# Reshaping a nanobody against an Arthrobacter DUF1918 protein

The surface this nanobody covers on its target, a DUF1918 domain-containing protein from Arthrobacter, is a patch of β-strands and neighbouring loops. It mixes hydrophobic side chains, charged groups and an exposed stretch of backbone.

Target sequence: MTSQQSALTDFSALERGQQITLRHHTGNQFSGVLEDRADDASVVWIRLDDGAGRRLFHHEDGYVVGG

Starting nanobody: QVQLVESGGGLVQAGDSLRLSCAASGRTSSNFVYAWFRQAPGKEREFVAAIWDKDRITYYADSVRGRFTISKDNAKNTVNLRMNSLKSEDTAIYYCAAVRYYPGINLEDEDEYDYWGQGTQVTVSS

In silico complex, binder last:
Amino acid sequence: MTSQQSALTDFSALERGQQITLRHHTGNQFSGVLEDRADDASVVWIRLDDGAGRRLFHHEDGYVVGG
Amino acid sequence: QVQLVESGGGLVQAGDSLRLSCAASGRTSSNFVYAWFRQAPGKEREFVAAIWDKDRITYYADSVRGRFTISKDNAKNTVNLRMNSLKSEDTAIYYCAAVRYYPGINLEDEDEYDYWGQGTQVTVSS
């Protein structure tokens, strides 16, 4: 309970082609297919389901993996 | 306010290497993304490479991956593009661009970028 959820999201278990949802505590949410991940898992590139292209997310952004 | 000035363009032969530089000035921070785009005669401007100053995250268009390297020199606040194994198809005006990072940014989309340089011409003769 005590830690800020601005801590790092763990992207390391995600694989290319995986359907994922990223949720922020403010209610923001993005769903799509993981297209790539940095080797150190600091960022992911996700093709959003809504056709809005390939988007970049950083593990410090405050988004958590749903599901 | 960010200003970008490209340099290093020129005429080279196929197979040569060339290094472009983009001097960034104004109110920059480690949260800026810098990119190179290029526009060949008769074509739409296309993405080449991007670097996010934070953590040195880099991304390349497929057509240049393995041949081009983007980097940033924080002491000089310059973004560099080292272009190896140049081909005639690389002939274009190369533009430096910048934007402040936000989650979900599309690095390949020129409409994401707020700041642009004037461009530098690269011509590769066979």

Numbering is sequential along each chain, rather than by an antibody scheme. All structures and changes in binding here come from computation, not experiment. Each step alters the working design, the best nanobody so far, and is compared with it.

## Y101→K and L107→T

In the nanobody's CDR3, Y101 hydrogen-bonds to target D61 and the backbone of L56 and H58, while L107 rests on target L56. Can lysine and threonine fill these roles?

The pair is predicted to weaken binding greatly, leaving no reliable pose. Losing an aromatic anchor, a hydrophobic contact or both could be responsible.

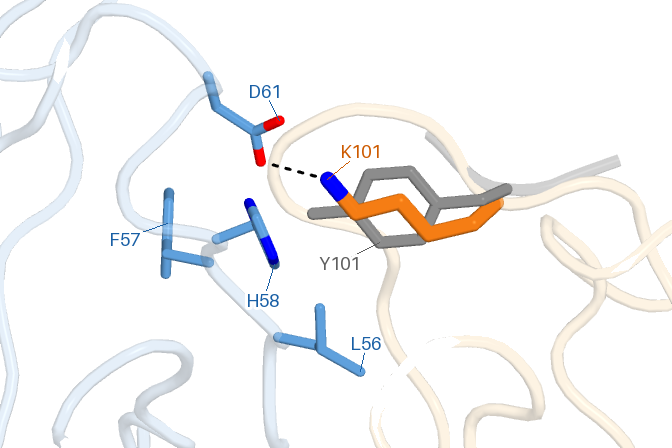
Y101→K near target L56, H58 and D61, with the old side chain gray, the new one orange and target residues blue. These views use one predicted model apiece and draw its polar contacts as dashes; only those that persist from model to model count as bonds in the text.

## I57→K and G104→I

I57 in CDR2 lies against target V43 and W45, and G104 in CDR3 makes backbone hydrogen bonds with target R55 and L56. What happens with a charge at one and a branched side chain at the other?

Predicted binding weakens sharply, and the model finds no convincing complex. Lysine may suit the hydrophobic patch poorly, and isoleucine may crowd the paired backbones.

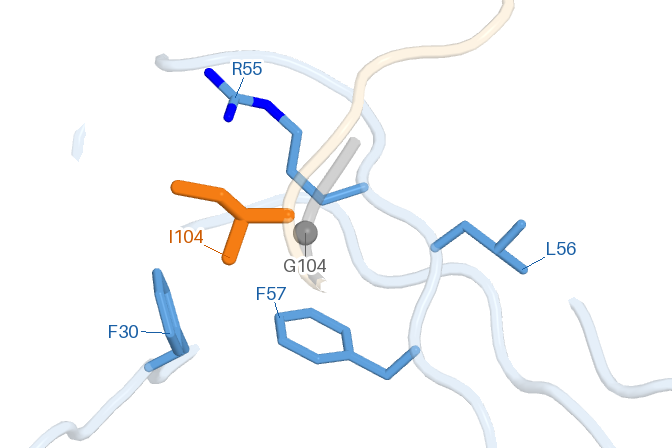
G104→I laid onto the earlier design's pose, beside target F30, R55, L56 and F57.

## T58→A and N106→F

T58 in CDR2 only grazes target W45, while N106 in CDR3 leans on target R55. How does trimming one and enlarging the other fare?

Together they are predicted to weaken binding. A58 still grazes W45, and F106 touches target A52, G53 and R55, so the contacts offer no clear explanation.

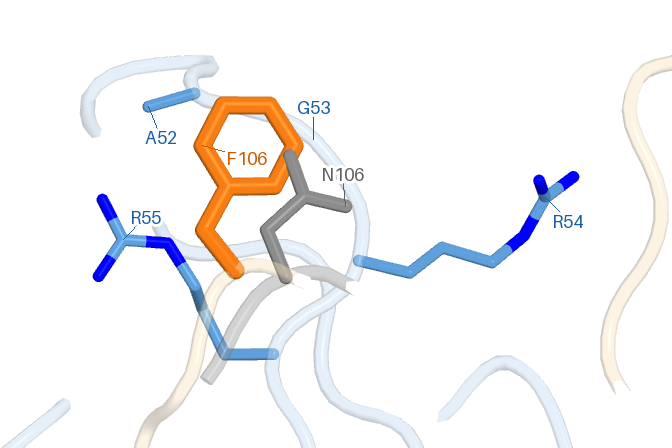
N106→F beside target A52, G53, R54 and R55.

## Y101→L and P103→R

Y101 both packs and hydrogen-bonds at target L56 and D61, and nearby P103 sits against target F57, D61 and Y63. Can leucine and arginine take over?

Binding is predicted to weaken greatly, with no dependable pose. Leucine lacks tyrosine's hydroxyl and arginine lacks proline's rigidity, so either could unsettle the loop.

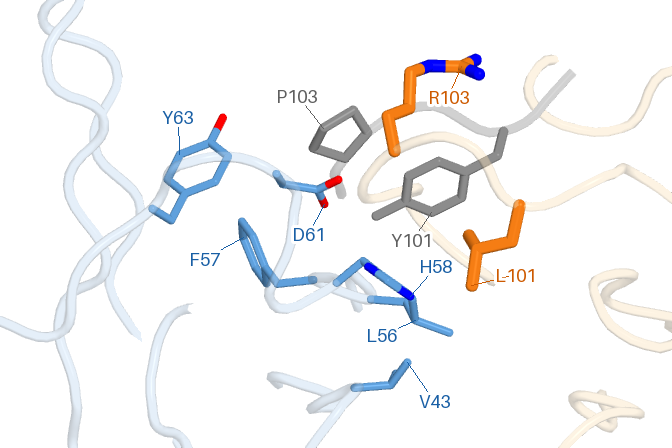
Y101→L and P103→R near target L56, F57, H58, D61 and Y63.

## G104→P

G104 bonds to target R55 and L56 through its backbone. What does proline do here?

This substitution alone is predicted to weaken binding severely, and no credible pose emerges. Proline has no backbone NH to donate and restricts the chain's shape, which probably disrupts the pairing.

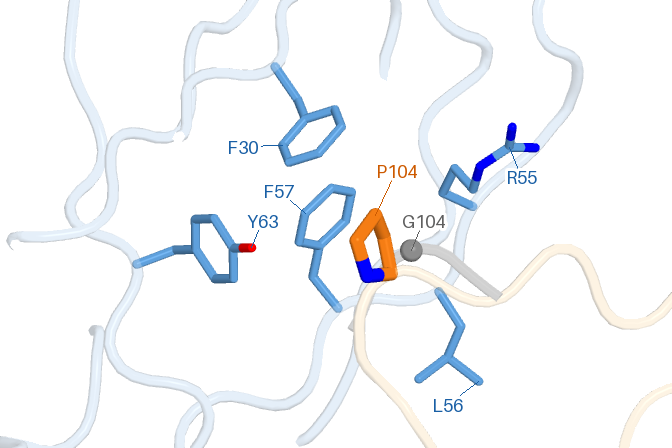
G104→P near target F30, R55, L56 and F57.

## N106→D

N106 rests against the positively charged target R55. Does a negative charge matter here?

Predicted binding stays about the same, and asparagine remains. D106 only brushes target A52 through R55 and forms no salt bridge: a nearby opposite charge does not guarantee one.

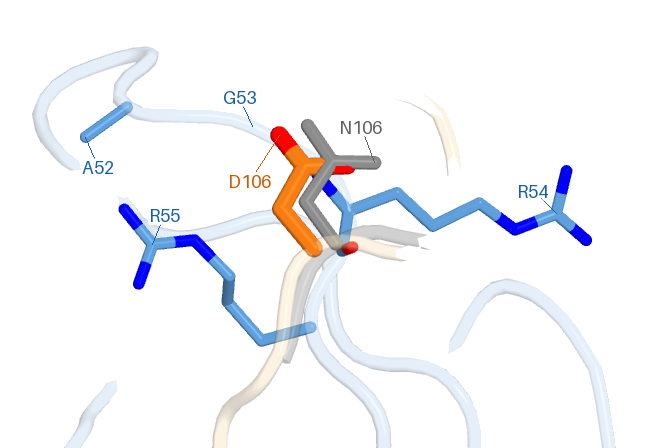
N106→D beside target A52, G53, R54 and R55.

## D55→Y and G104→A

D55 in CDR2 hydrogen-bonds to target H58, and G104 pairs with the target's backbone. What follows from adding a ring and a methyl group?

The pair is predicted to strengthen binding and enters the working design. Y55 packs against H58, while A104 keeps the backbone bonds and reaches target F30 and F57. Added packing at either site may outweigh the lost salt bridge between nanobody K54 and target E60.

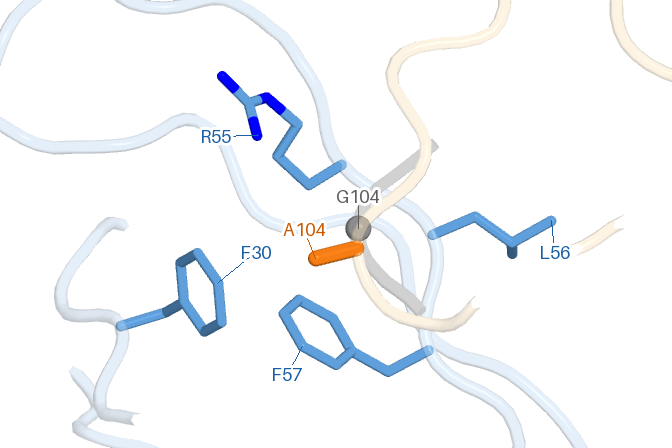
G104→A beside target F30, R55, L56 and F57.

## Y55→W and N106→T

Y55 lies on target H58, and N106 now hydrogen-bonds to the backbone of target A52 while touching R55. How do a larger ring and a shorter polar group compare?

The prediction is weaker binding. W55 hydrogen-bonds to H58 and reaches target E60, while T106 trades the A52 bond for one to R55. The contacts do not single out a cause.

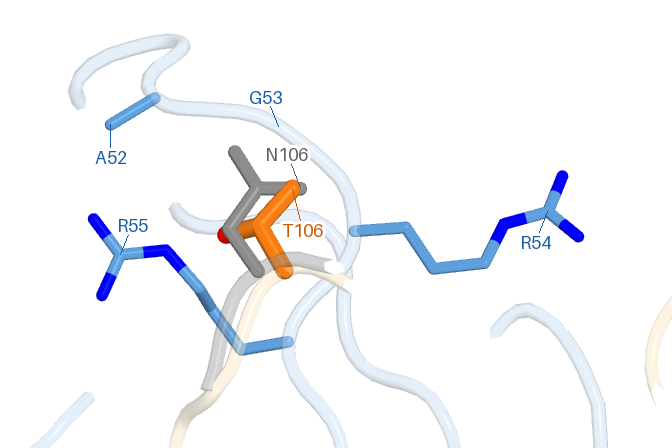
N106→T beside target A52, G53, R54 and R55.

## N106→P

N106 contacts target A52 and R55, just past the paired backbones. What if the loop is stiffened here?

Proline is predicted to weaken binding greatly. P106 still touches R55, but the A52 bond disappears, as does nanobody A104's backbone bond to R55. Despite new CDR2 contacts, CDR3 probably fits less well.

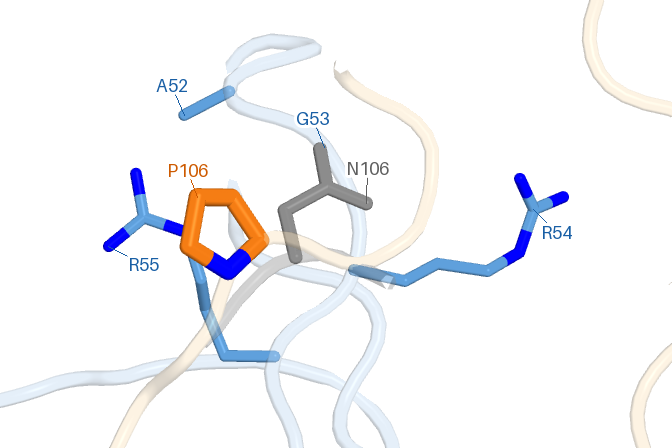
N106→P beside target A52, G53, R54 and R55.

## Y59→I and L107→F

Y59 in CDR2 packs on target W45 and R54 and hydrogen-bonds to R54, while L107 now only skims target W45, R54 and L56. What comes of removing one ring and adding another?

These substitutions are predicted to strengthen binding, and both carry forward. I59 keeps the W45 contact, and F107 settles against target R54, R55 and L56. Nanobody Y55, I57 and Y60 gain contacts with target V43, A38 and R54, respectively, suggesting a snugger overall fit.

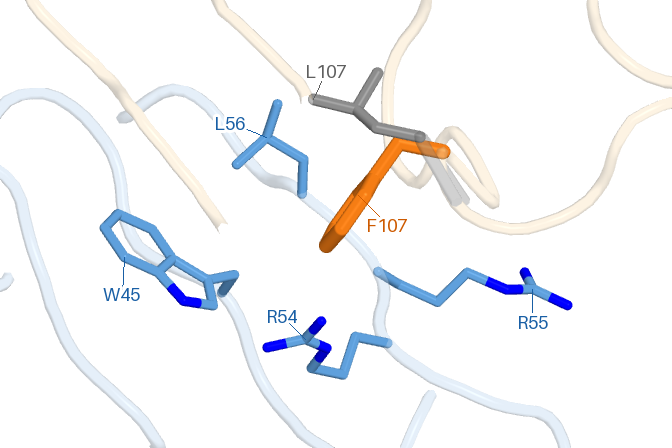
L107→F beside target W45, R54, R55 and L56.

## I59→L and A104→R

I59 touches target W45, and A104 tucks against target F30 and F57. How does the interface take an isomer at one site and a long, charged side chain at the other?

Predicted binding falls steeply, with no trustworthy pose. Crowding by arginine beside the paired backbones seems likely, though leucine may contribute.

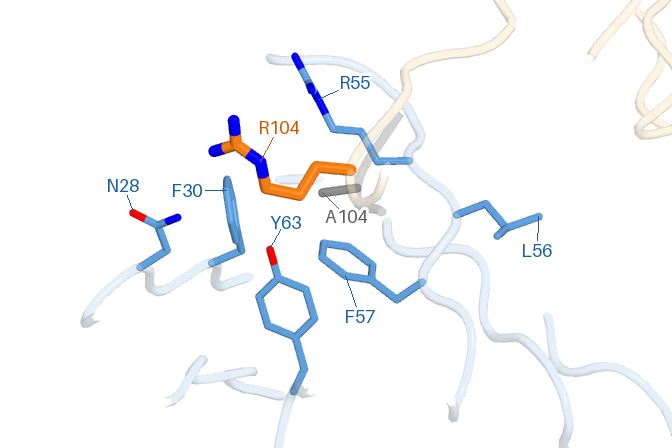
A104→R near target F30, R55, L56 and F57.

## N106→Y and F107→W

N106 touches target R55, and F107 covers target R54 through L56. What do two bulkier side chains bring?

They are predicted to weaken binding greatly. Y106 touches target G53 and R55, while W107 leaves the arginines for target W45 and L56. CDR2 loses contacts with target V43 and A38, so the bulk may shift the nanobody.

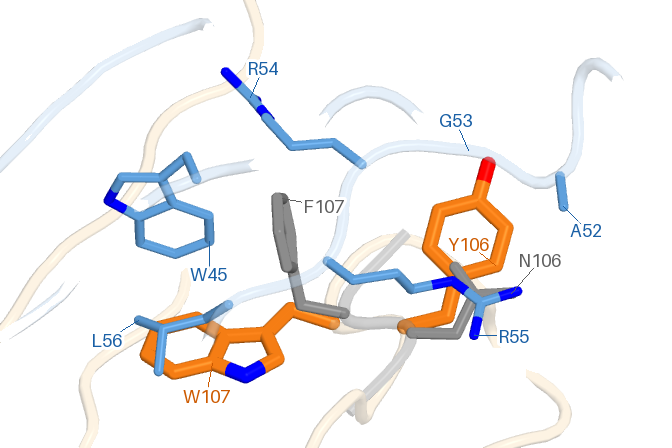
N106→Y and F107→W near target W45, G53, R54, R55 and L56.

## N106→Q and F107→Q

N106 and F107 both lie against target R55, with F107 also on R54 and L56. Can two glutamines serve instead?

Binding is predicted to weaken. Q106 hydrogen-bonds to target A52's backbone and Q107 to target W45, but position 107 no longer covers the arginines, and some CDR2 packing goes. The new bonds may not repay that loss.

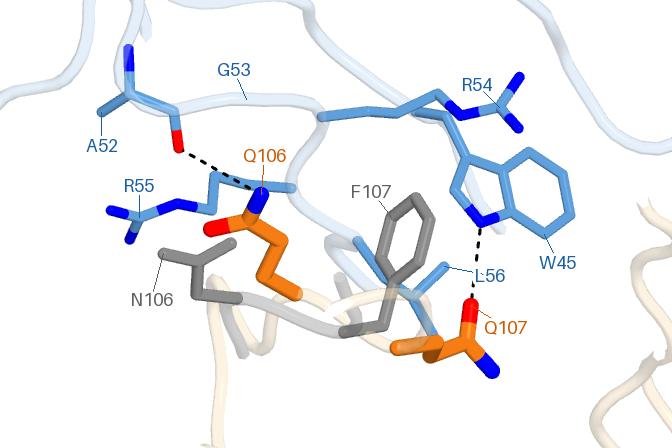
N106→Q and F107→Q near target W45, A52, R54, R55 and L56.

## R100→D

R100 in CDR3 has no lasting contact with the target. Does reversing its charge matter?

The reversal is predicted to weaken binding greatly. D100 makes no steady contact either, yet nanobody I57 leaves target A38 and nanobody D62 loses its salt bridge to target R47. The effect is presumably indirect, through loop shape or overall charge.

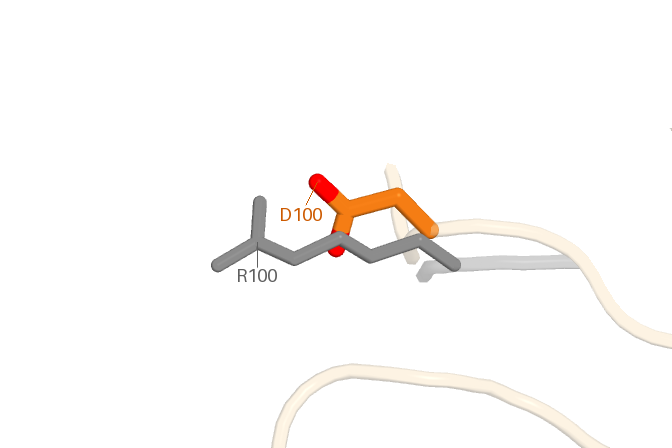
R100→D, with no target residue close enough to be drawn.

## A104→M and N106→Y

A104 sits against target F30 and F57, and N106 against target R55. How do a flexible hydrophobic chain and a ring fit?

Much weaker binding is predicted, and the pose becomes uncertain. Either could be responsible, since large residues at both positions have accompanied earlier losses.

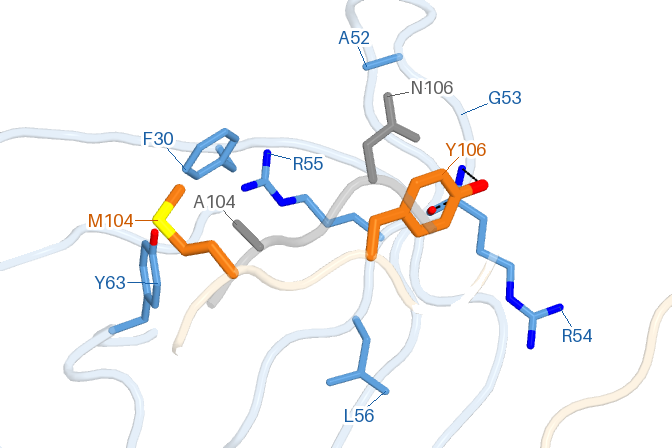
A104→M and N106→Y near target F30, G53, R55 and L56.

## F107→Y and E108→Q

F107 covers target R54 through L56, and its neighbour E108 forms a salt bridge and a hydrogen bond with R54. What changes on adding a hydroxyl and removing a charge?

Predicted binding is essentially unchanged, so the working design stands. Q108 merely packs on R54, while Y107 adds a contact with target W45 and a backbone bond to R54. Gains and losses may cancel.

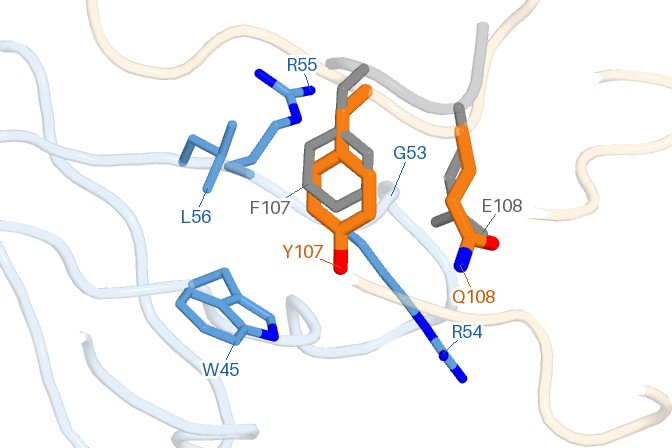
F107→Y and E108→Q near target W45, R54, R55 and L56.

## I105→T

I105 in CDR3 pairs its backbone with target L56 and packs against that leucine. Can threonine, also β-branched, stand in?

It is predicted to weaken binding severely, leaving no reliable pose. Threonine could make the same backbone bond, so isoleucine's larger hydrophobic surface probably matters.

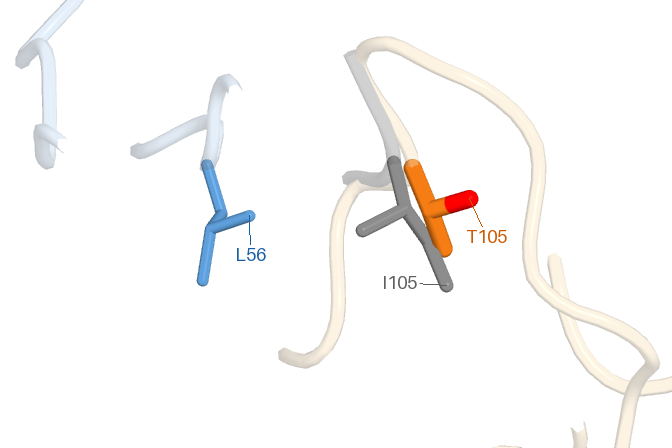
I105→T beside target L56.

## Y55→N and I57→M

Y55 now spans target S42, V43 and H58, hydrogen-bonding to H58, and I57 touches target A38, V43 and W45. How do asparagine and methionine compare?

Predicted binding drops sharply. N55 loses H58 and only brushes its neighbours, M57 loses A38, and nanobody E108 loses some contact with target R54. Reduced CDR2 packing is a plausible cause.

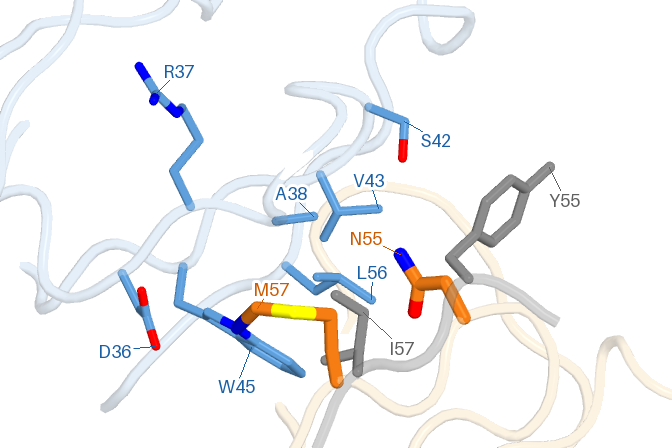
Y55→N and I57→M near target A38, S42, V43 and W45.

## V33→I

V33 in CDR1 makes no consistent contact with the target. Does one extra carbon register?

The substitution is predicted to strengthen binding and is kept. I33 only grazes target L56, which explains little, though it may also support the neighbouring loops.

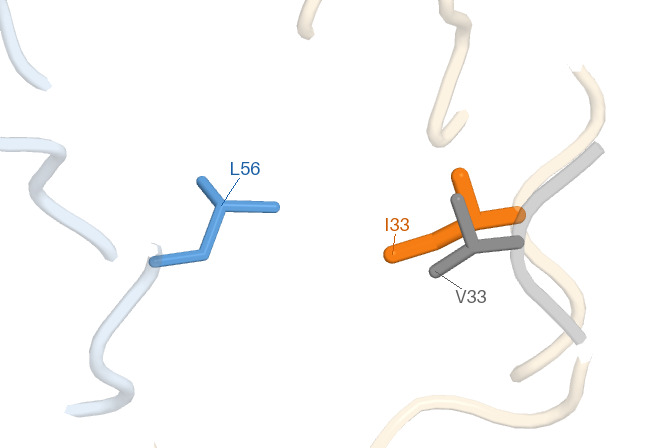
V33→I beside target L56.

## What this target wants from a binder

The best design carries V33→I, D55→Y, Y59→I, G104→A and L107→F. It is predicted to bind far more strongly than the starting nanobody, with a confidently modelled interface.

Final nanobody: QVQLVESGGGLVQAGDSLRLSCAASGRTSSNFIYAWFRQAPGKEREFVAAIWDKYRITIYADSVRGRFTISKDNAKNTVNLRMNSLKSEDTAIYYCAAVRYYPAINFEDEDEYDYWGQGTQVTVSS

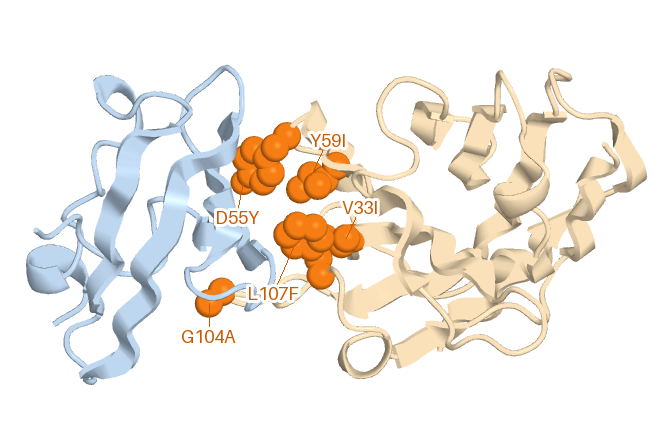
The final complex, with the target pale blue, the nanobody pale orange and side chains that differ from the start as orange spheres.

The predictions favor a CDR3 that pairs its backbone with target R55 and L56, using a small residue at 104 and hydrophobic isoleucine at 105. Around these, they favor Y101 bonding to target D61, proline at 103, asparagine or aspartate at 106, and phenylalanine or tyrosine at 107 over target R54 through L56. In CDR2, they favor tyrosine at 55 against target H58 and isoleucines at 57 and 59 over the V43 and W45 patch, with another isoleucine at 33 in CDR1. Many of these preferences rest on paired substitutions, so individual contributions remain uncertain.

The clearest things to avoid, each predicted to be costly on its own, are proline at 104 or 106, threonine at 105 and aspartate at 100. Bulky residues at 104 or 106 and replacements for Y101 also look unfavorable, though they appear only alongside other substitutions.